Student: One residue stands out in this target site: a lone tryptophan on a helix, broad, flat and mostly greasy. The target is a DUF1877 family protein from *Streptomyces*, and the binder is a 67-residue minibinder. Here are the starting sequences.

Target: MSAEFTMRRISPVVYDRMMRGEPPFPYRYVAESGQVAKRWEITAVILAHGNQADPGPAVAIVGGRRIPGEPDDHGGTRAFSAAEVVTVAQALEAFSEDEFQRRFERLDFTGVLGAESDGRPGHGIDIYLDCLHHLRAFYGAAGRAGNAMMLWLA
Starting binder: SYEEARDRLLADGEYTLGDWRIRYDPKKDEYELRNEKTGRTIIYDAKEVGISRAIFILFMDYYADNP

Predicted starting complex, target first:
Amino acid sequence: MSAEFTMRRISPVVYDRMMRGEPPFPYRYVAESGQVAKRWEITAVILAHGNQADPGPAVAIVGGRRIPGEPDDHGGTRAFSAAEVVTVAQALEAFSEDEFQRRFERLDFTGVLGAESDGRPGHGIDIYLDCLHHLRAFYGAAGRAGNAMMLWLA
Amino acid sequence: SYEEARDRLLADGEYTLGDWRIRYDPKKDEYELRNEKTGRTIIYDAKEVGISRAIFILFMDYYADNP
């Protein structure tokens, strides 16, 4: 079982066909190959806030619509429409890096992959900020290109 | 929140988010994610899927149903 989070840009045409349950388009026909965001679990805890109905920018990792006919284990493969990608990209851009640092310093990460036994992250903040910057760059590029998105745990 | 789910799972062995329920079975060392409305059930070996991963999968299932 991989600990990696995968994102892949797809065209709106591929998105629409997929969401209608049309089977014929393997992943390799998408506009841009997926990005693998390492250390996503600690980053996701930092991006999430205490509101279960609104995860804030953590939606970039844990959000998305279920794709008809796809396996649903491990959260399944999920998708954002092109419009939703723009919204997620905006949420990622709006998230304060000062707030990111504050959460990194104050939160208890016990039980999160990559945390030490005392609940502290296993790396310095720059490692996890790089994950935020990677998410911003990928969602931003997809949004500017009018792409939809697929996301899953690999 | 993630912290609430973790605290409940550690203390009570279960947590509910919308129609989805996560339970930890210490005899089998497994996390069970069940949609209580549909009965859809998915089981994860805790040796392969840790507590944080299981909680995030719960959130993914919740948001997939409530976009």

What touches that tryptophan at the start?

Tutor: It is the target's Trp40. The binder's Phe56, on its second helix, packs on it and on the target's Ala44, Val45 and Val62, while the binder's Arg53 packs on it from the same helix and pairs with the target's Glu41. Charged target residues lie further out, including Arg66, Asp72 and Asp108. One caution: the structures and the binding changes alike come from a computational model, and nobody has observed them in an experiment.

Student: Round one joins Arg6Tyr, on helix 1, to Tyr63Pro, on helix 2. What happens?

Tutor: Computed binding goes down by a large margin, so the start remains the current lead. Arg6 had a salt bridge with the target's Asp108 and hydrogen bonds to the backbone of Asp108 and Thr110. Tyr63 packed on the target's Pro55 and Val62 and bonded to the backbone of Gln52. The model can't place either replacement reliably. Tyrosine has no positive charge for Asp108, and proline tends to disrupt a helix, so either change may be to blame.

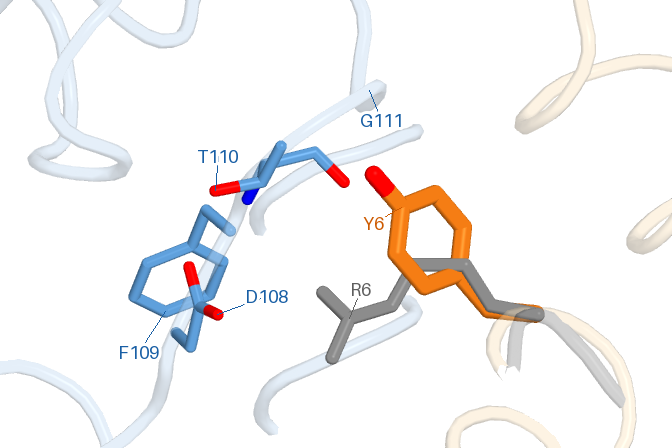
Arg6Tyr beside the target's Asp108, Phe109, Thr110 and Gly111 (blue), with the old side chain gray and the new one orange, laid onto the earlier design's pose. Dashes in these pictures mark polar contacts in a single prediction; the text counts only contacts that most of the models share.

Student: Next come Ile42Val, on strand 4, and Ile51Gly, on helix 2. How do they fare?

Tutor: Again computed binding drops a long way, and the lead is unchanged. Ile42 packed on the target's Asp72 and Asp73, and Ile51 on its Gly111. Neither new residue gets a trustworthy position. Glycine removes the whole side chain and loosens a helix, which probably hurts, but the pair can't be separated.

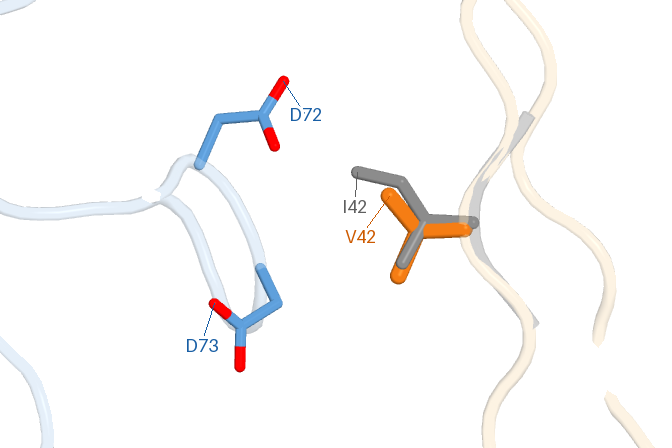
Ile42Val beside the target's Asp72 and Asp73, laid onto the earlier design's pose.

Student: What about Tyr2Asp+Glu3Ala, both on helix 1?

Tutor: Computed binding goes down, and by a lot; the starting design still leads. Tyr2 had packed on the target's Val45 and Val112, while Glu3 only grazed Leu107 and Asp108. The new contacts can't be read with confidence. A likely factor is that aspartate puts a charge where an aromatic ring had met two valines.

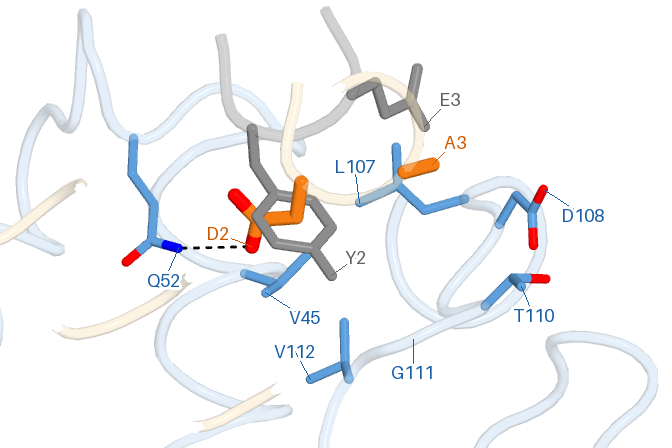
Tyr2Asp and Glu3Ala near the target's Val45, Gln52, Leu107, Asp108, Thr110, Gly111 and Val112.

Student: Asp61Glu+Asp65Glu keeps both charges on helix 2 and lengthens both side chains. The two aspartates start out paired with the target's Arg66. Does the swap matter?

Tutor: Yes, computed binding goes down, though less drastically, and the lead stays put. Glu61 keeps its salt bridge with Arg66, but Glu65 has no lasting contact with the target. Elsewhere, the binder's Ile42 loses its packing on Asp72 and Asp73, and Ser52 loses its bond to the backbone of Leu113. The binder's Arg40 also ends up near Arg66, like charge facing like. Matching charge, it seems, doesn't guarantee that a longer side chain will fit.

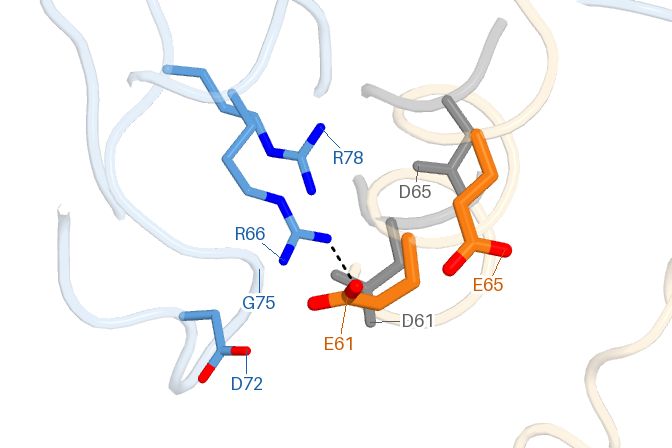
Asp61Glu and Asp65Glu near the target's Arg66, Asp72, Gly75 and Arg78.

Student: Then two strand positions: Leu17Ile, on strand 1, with Arg40Val, on strand 4.

Tutor: That pair also lowers computed binding, by a clear but not extreme amount, so nothing is carried forward. Leu17 packed on the target's Gln52, and Arg40 formed a salt bridge with Asp72. The modelled positions of the new residues are uncertain. Valine can't pair with Asp72, which may account for part of the loss; leucine to isoleucine is a subtler change.

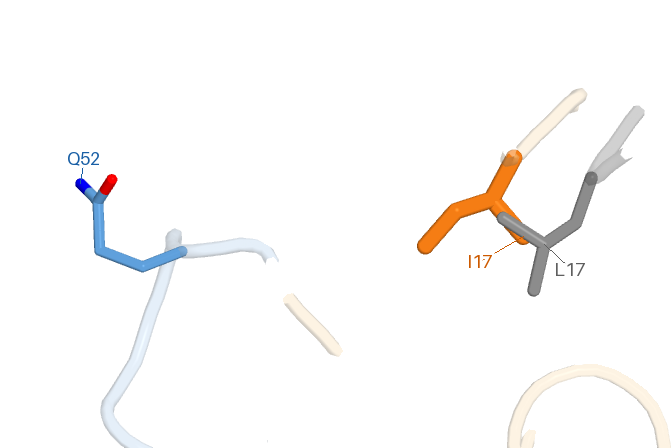
Leu17Ile beside the target's Gln52.

Student: Glu48Phe, in a loop, and Asp65Trp, on helix 2, both bring in large aromatics. What is the result?

Tutor: A steep fall in computed binding, with the lead unchanged. Glu48 hardly met the target, touching only Met1 lightly, whereas Asp65 held a salt bridge with Arg66. Neither aromatic is placed with any certainty. Tryptophan gives up the negative charge that suited Arg66, a plausible cost.

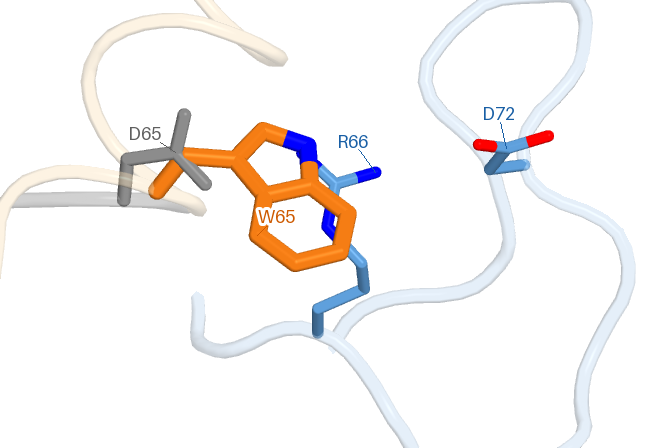
Asp65Trp beside the target's Arg66 and Asp72, laid onto the earlier design's pose.

Student: Now Ser1Met, at the binder's very start, with Ser52Ala, on helix 2. Ser52 bonds to the target's Glu41 and to the backbone of Gly111 and Leu113, so what does removing its hydroxyl do?

Tutor: Computed binding goes up strongly, and this pair becomes the current lead. Met1 packs on the target's Ala53 and Asp54, and its backbone bonds with that of Asn51, where Ser1 had only brushed Gly50 and Gln52. Ala52 gives up the hydrogen bonds but still packs on Val112. The binder's Glu3 gains contact with His49, and Phe59 with Val62, although Arg6 loses its contacts with Asp108. Methionine's larger, greasier side chain may help, but no round tests either mutation alone.

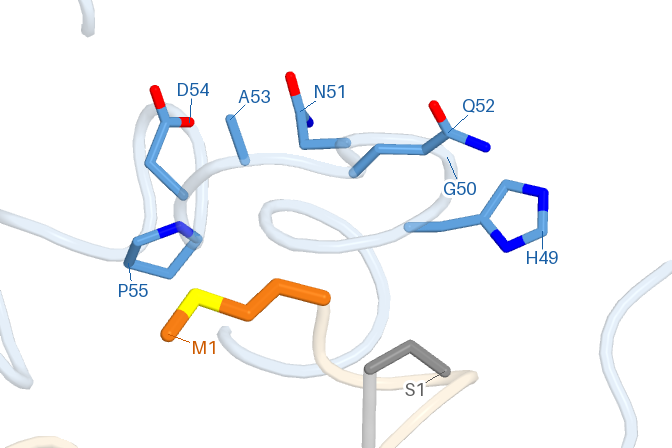
Ser1Met near the target's His49, Gly50, Asn51, Gln52, Ala53, Asp54 and Pro55.

Student: On that lead, Ile51Met+Phe56Ile changes two greasy residues of helix 2. Which way does it go?

Tutor: Computed binding stays about level, so the lead is kept. Met51 loses the packing and backbone bond that Ile51 had with the target's Gly111. Ile56 still packs on Trp40 but no longer on Ala44, Val45 or Val62. Met1's backbone bond moves from Asn51 to Gly50. Those losses would suggest a decline, so the contacts don't explain the tie.

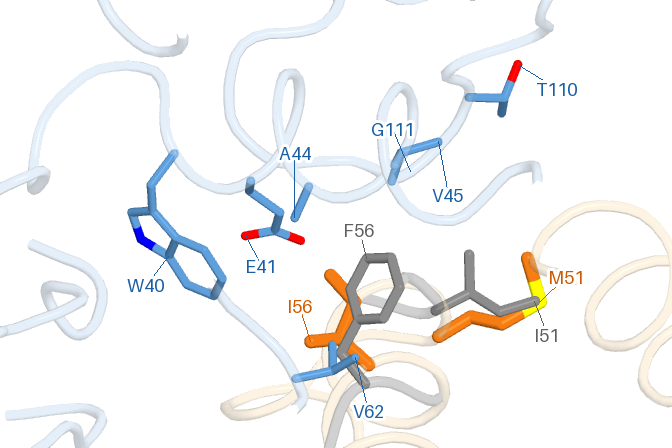
Ile51Met and Phe56Ile near the target's Trp40, Glu41, Ala44, Val45, Val62, Thr110 and Gly111.

Student: And Glu48His, in the loop, with Phe56Glu, facing Trp40?

Tutor: Computed binding goes down sharply; the lead holds. Glu48 had only a light touch on the target's Leu113, while Phe56 packed on Trp40, Ala44, Val45 and Val62. The model leaves both new residues unresolved. A charged glutamate is a poor match for that greasy patch, the likelier source of trouble.

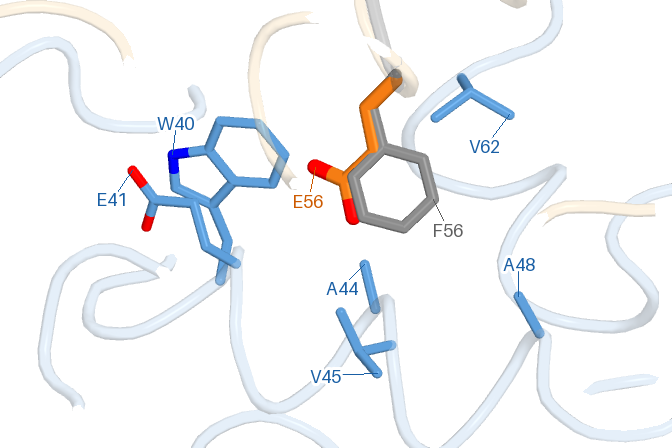
Phe56Glu beside the target's Trp40, Glu41, Ala44, Val45, Ala48 and Val62, laid onto the earlier design's pose.

Student: Phe56Ala+Ile57Tyr shrinks one helix 2 side chain and enlarges its neighbor. Does the trade work?

Tutor: Not by the prediction: computed binding goes down moderately, and the lead stays. Ala56 reaches only Trp40. Tyr57 keeps Ile57's packing on the target's His74 and adds Leu153, and Tyr2 regains Val112, but Glu3 loses His49. Alanine is probably too small to fill the space Phe56 occupied.

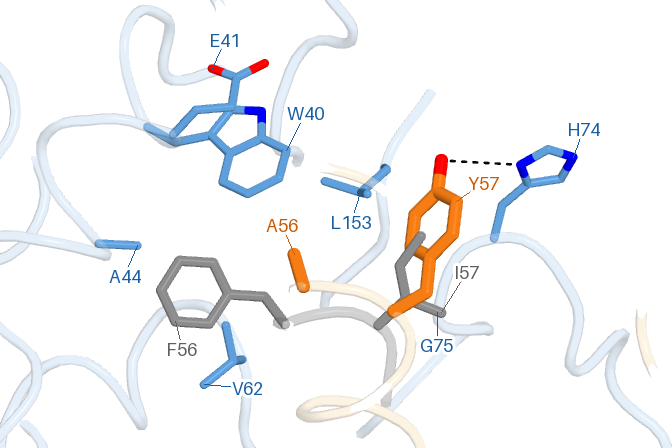
Phe56Ala and Ile57Tyr near the target's Trp40, Glu41, Ala44, Val62, His74, Gly75 and Leu153.

Student: Met1Ser puts the original residue back, and Arg53Tyr replaces the partner of Glu41. What follows?

Tutor: Computed binding goes down again, by a clear step, and the lead is retained. Ser1 merely skims Gln52. Tyr53 packs on the target's Trp40, Val62 and Leu153 and makes several hydrogen bonds, but the salt bridge with Glu41 is gone and the whole binder shifts. New contacts don't make up for the losses, perhaps because tyrosine lacks arginine's charge.

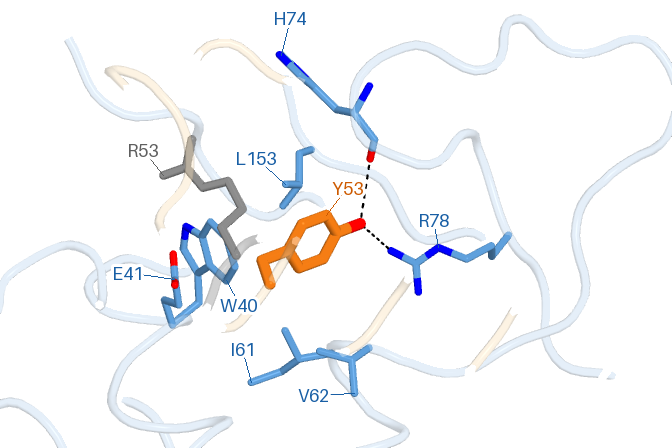
Arg53Tyr near the target's Trp40, Glu41, Ile61, Val62, His74, Arg78 and Leu153.

Student: Next is Ile42Lys, on strand 4, with Phe56Leu, on helix 2.

Tutor: Computed binding goes up by a clear amount, and the pair joins Met1 and Ala52 in the new current lead. Lys42 forms a salt bridge with the target's Asp72 and bonds to its backbone, despite sitting near the like-charged Arg66. Leu56 still packs on Trp40, Ala44 and Val62, trading Val45 for Glu41. A positive charge suits Asp72 better than isoleucine does, a reasonable though unisolated explanation.

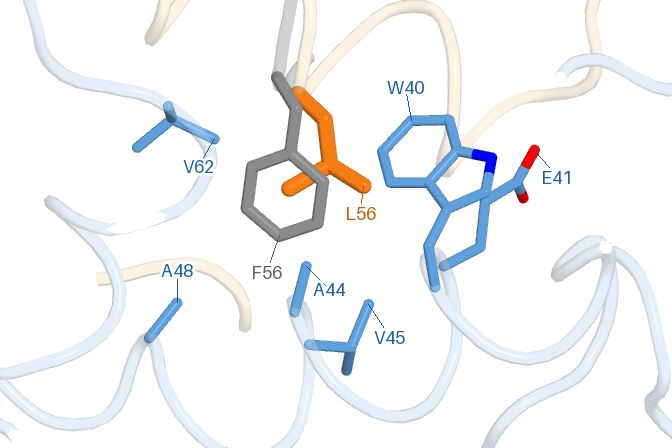
Phe56Leu near the target's Trp40, Glu41, Ala44, Val45, Ala48 and Val62.

Student: From there, Arg6Ile and Leu56Val. Valine is only slightly smaller than leucine; is it tolerated?

Tutor: The pair isn't: computed binding falls heavily, and the lead remains. Arg6 had its salt bridge with Asp108 and Leu56 its packing around Trp40, but neither replacement has a dependable position. Isoleucine can't pair with Asp108, so valine needn't be the culprit.

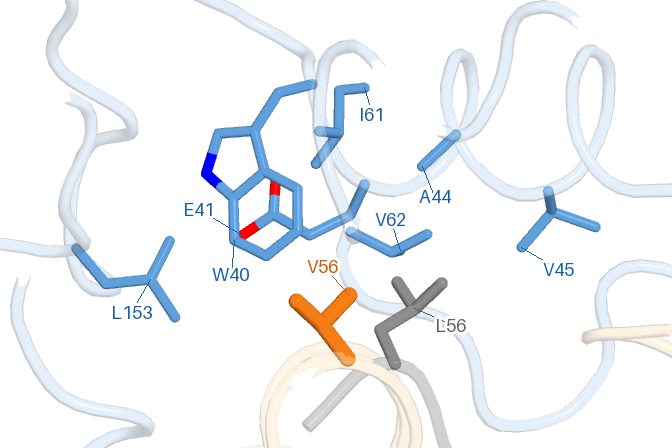
Leu56Val near the target's Trp40, Glu41, Ala44, Val45, Ile61, Val62 and Leu153.

Student: Tyr44Ile, on strand 4, comes with Met60Leu, on helix 2. What changes?

Tutor: Computed binding goes down greatly, leaving the lead in place. Ile44 still packs on the target's His74 but loses the hydrogen bond to its backbone. Leu60 keeps Val62 and Gly75 but drops Trp40, Arg78 and Leu153. The binder's Asp61 gains a salt bridge with Arg78, which isn't enough. Methionine's longer side chain may simply reach more of the target.

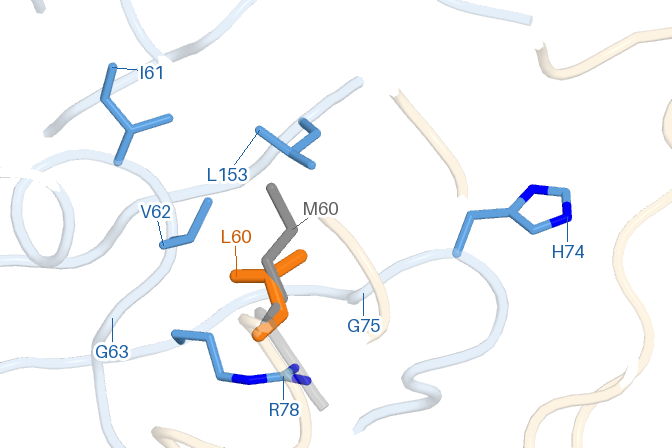
Met60Leu near the target's Ile61, Val62, Gly63, His74, Gly75, Arg78 and Leu153.

Student: Lys42Arg keeps the positive charge by Asp72, while Leu56Glu puts a negative one by Trp40. And the outcome?

Tutor: Another large drop in computed binding, so the lead stands. The modelled contacts of both new residues are too uncertain to read. As with the earlier Phe56Glu, charge in a greasy patch is the natural suspect, and Lys42Arg can't be judged from this pair.

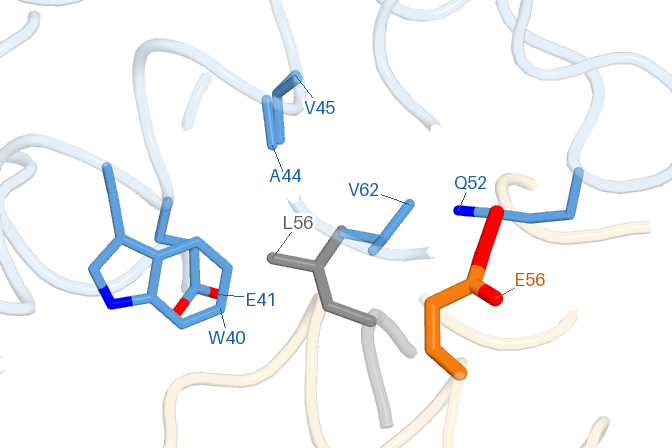
Leu56Glu near the target's Trp40, Glu41, Ala44, Val45, Gln52 and Val62.

Student: Leu56Val returns, now with Asp61Ala, also on helix 2.

Tutor: Computed binding goes far down once more, and the lead is untouched. Asp61 had only light contact with the target's Arg66, Asp72 and Gly75 in this lead, and neither new residue is confidently placed. Valine's smaller size could matter, since both pairs containing it fall, but its partner differs each time and neither pair isolates it.

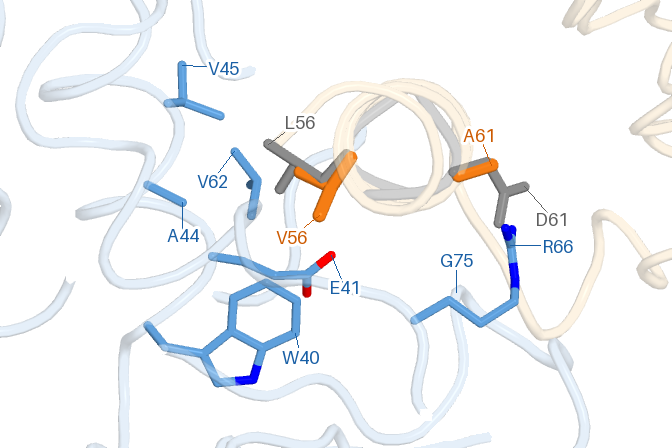
Leu56Val and Asp61Ala near the target's Trp40, Glu41, Ala44, Val45, Val62, Arg66 and Gly75.

Student: Finally, Met1Val, at the start of the chain, with Leu56Thr.

Tutor: Computed binding goes down severely, and the lead doesn't change. Val1 packs on Gln52 but loses Met1's backbone bonds with the target's Ala48 and Gly50 and its packing on Asn51 and Pro55. Thr56 holds only Trp40. Threonine is smaller and more polar than leucine, which probably weakens that patch.

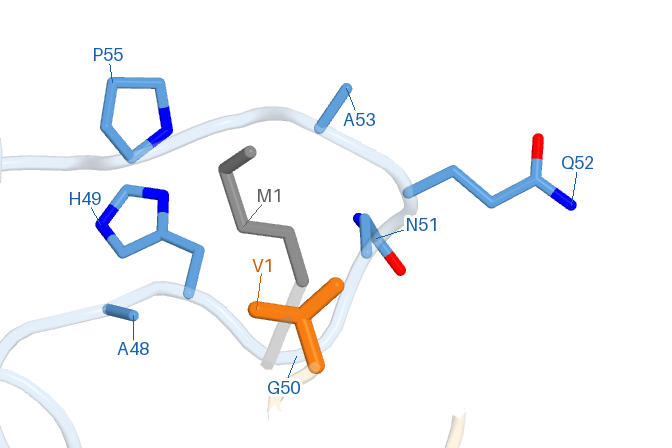
Met1Val near the target's Ala48, His49, Gly50, Asn51, Gln52, Ala53 and Pro55.

Student: So which design finishes best?

Tutor: The one carrying Ser1Met, Ile42Lys, Ser52Ala and Phe56Leu, with computed binding far above the start.

Final binder: MYEEARDRLLADGEYTLGDWRIRYDPKKDEYELRNEKTGRTKIYDAKEVGIARAILILFMDYYADNP

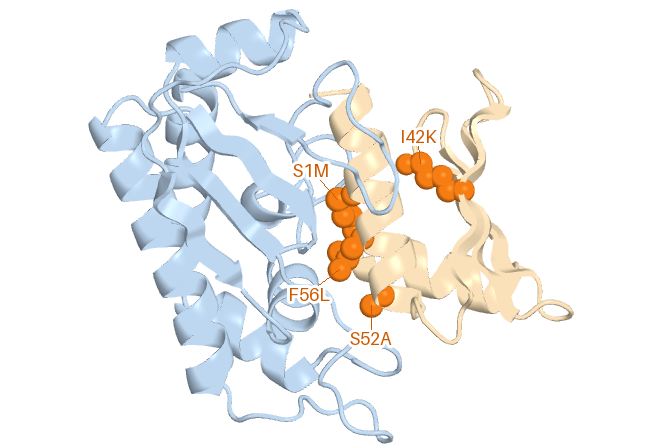
The whole final complex, target pale blue and binder pale orange, with the side chains that differ from the start as orange spheres.

Student: What does this target want from a binder?

Tutor: The predictions favor a greasy, well-filled center: leucine or phenylalanine at binder position 56 against Trp40, Ala44 and Val62, with Met60 alongside. Isoleucine at 56 held level in one pair; glutamate, alanine, valine and threonine all came in pairs that fell. Around that center, they favor matched charge: Arg53 for Glu41, Arg6 for Asp108, and Arg40 and Lys42 for Asp72. At the chain's start, methionine is favored over serine or valine beside the Asn51 to Pro55 loop, and Ala52 is acceptable against Val112. Avoid charge facing Trp40, loss of the basic partners, and proline or glycine within helix 2. Since every round changed two residues, treat each of these as a lean, not a proven rule.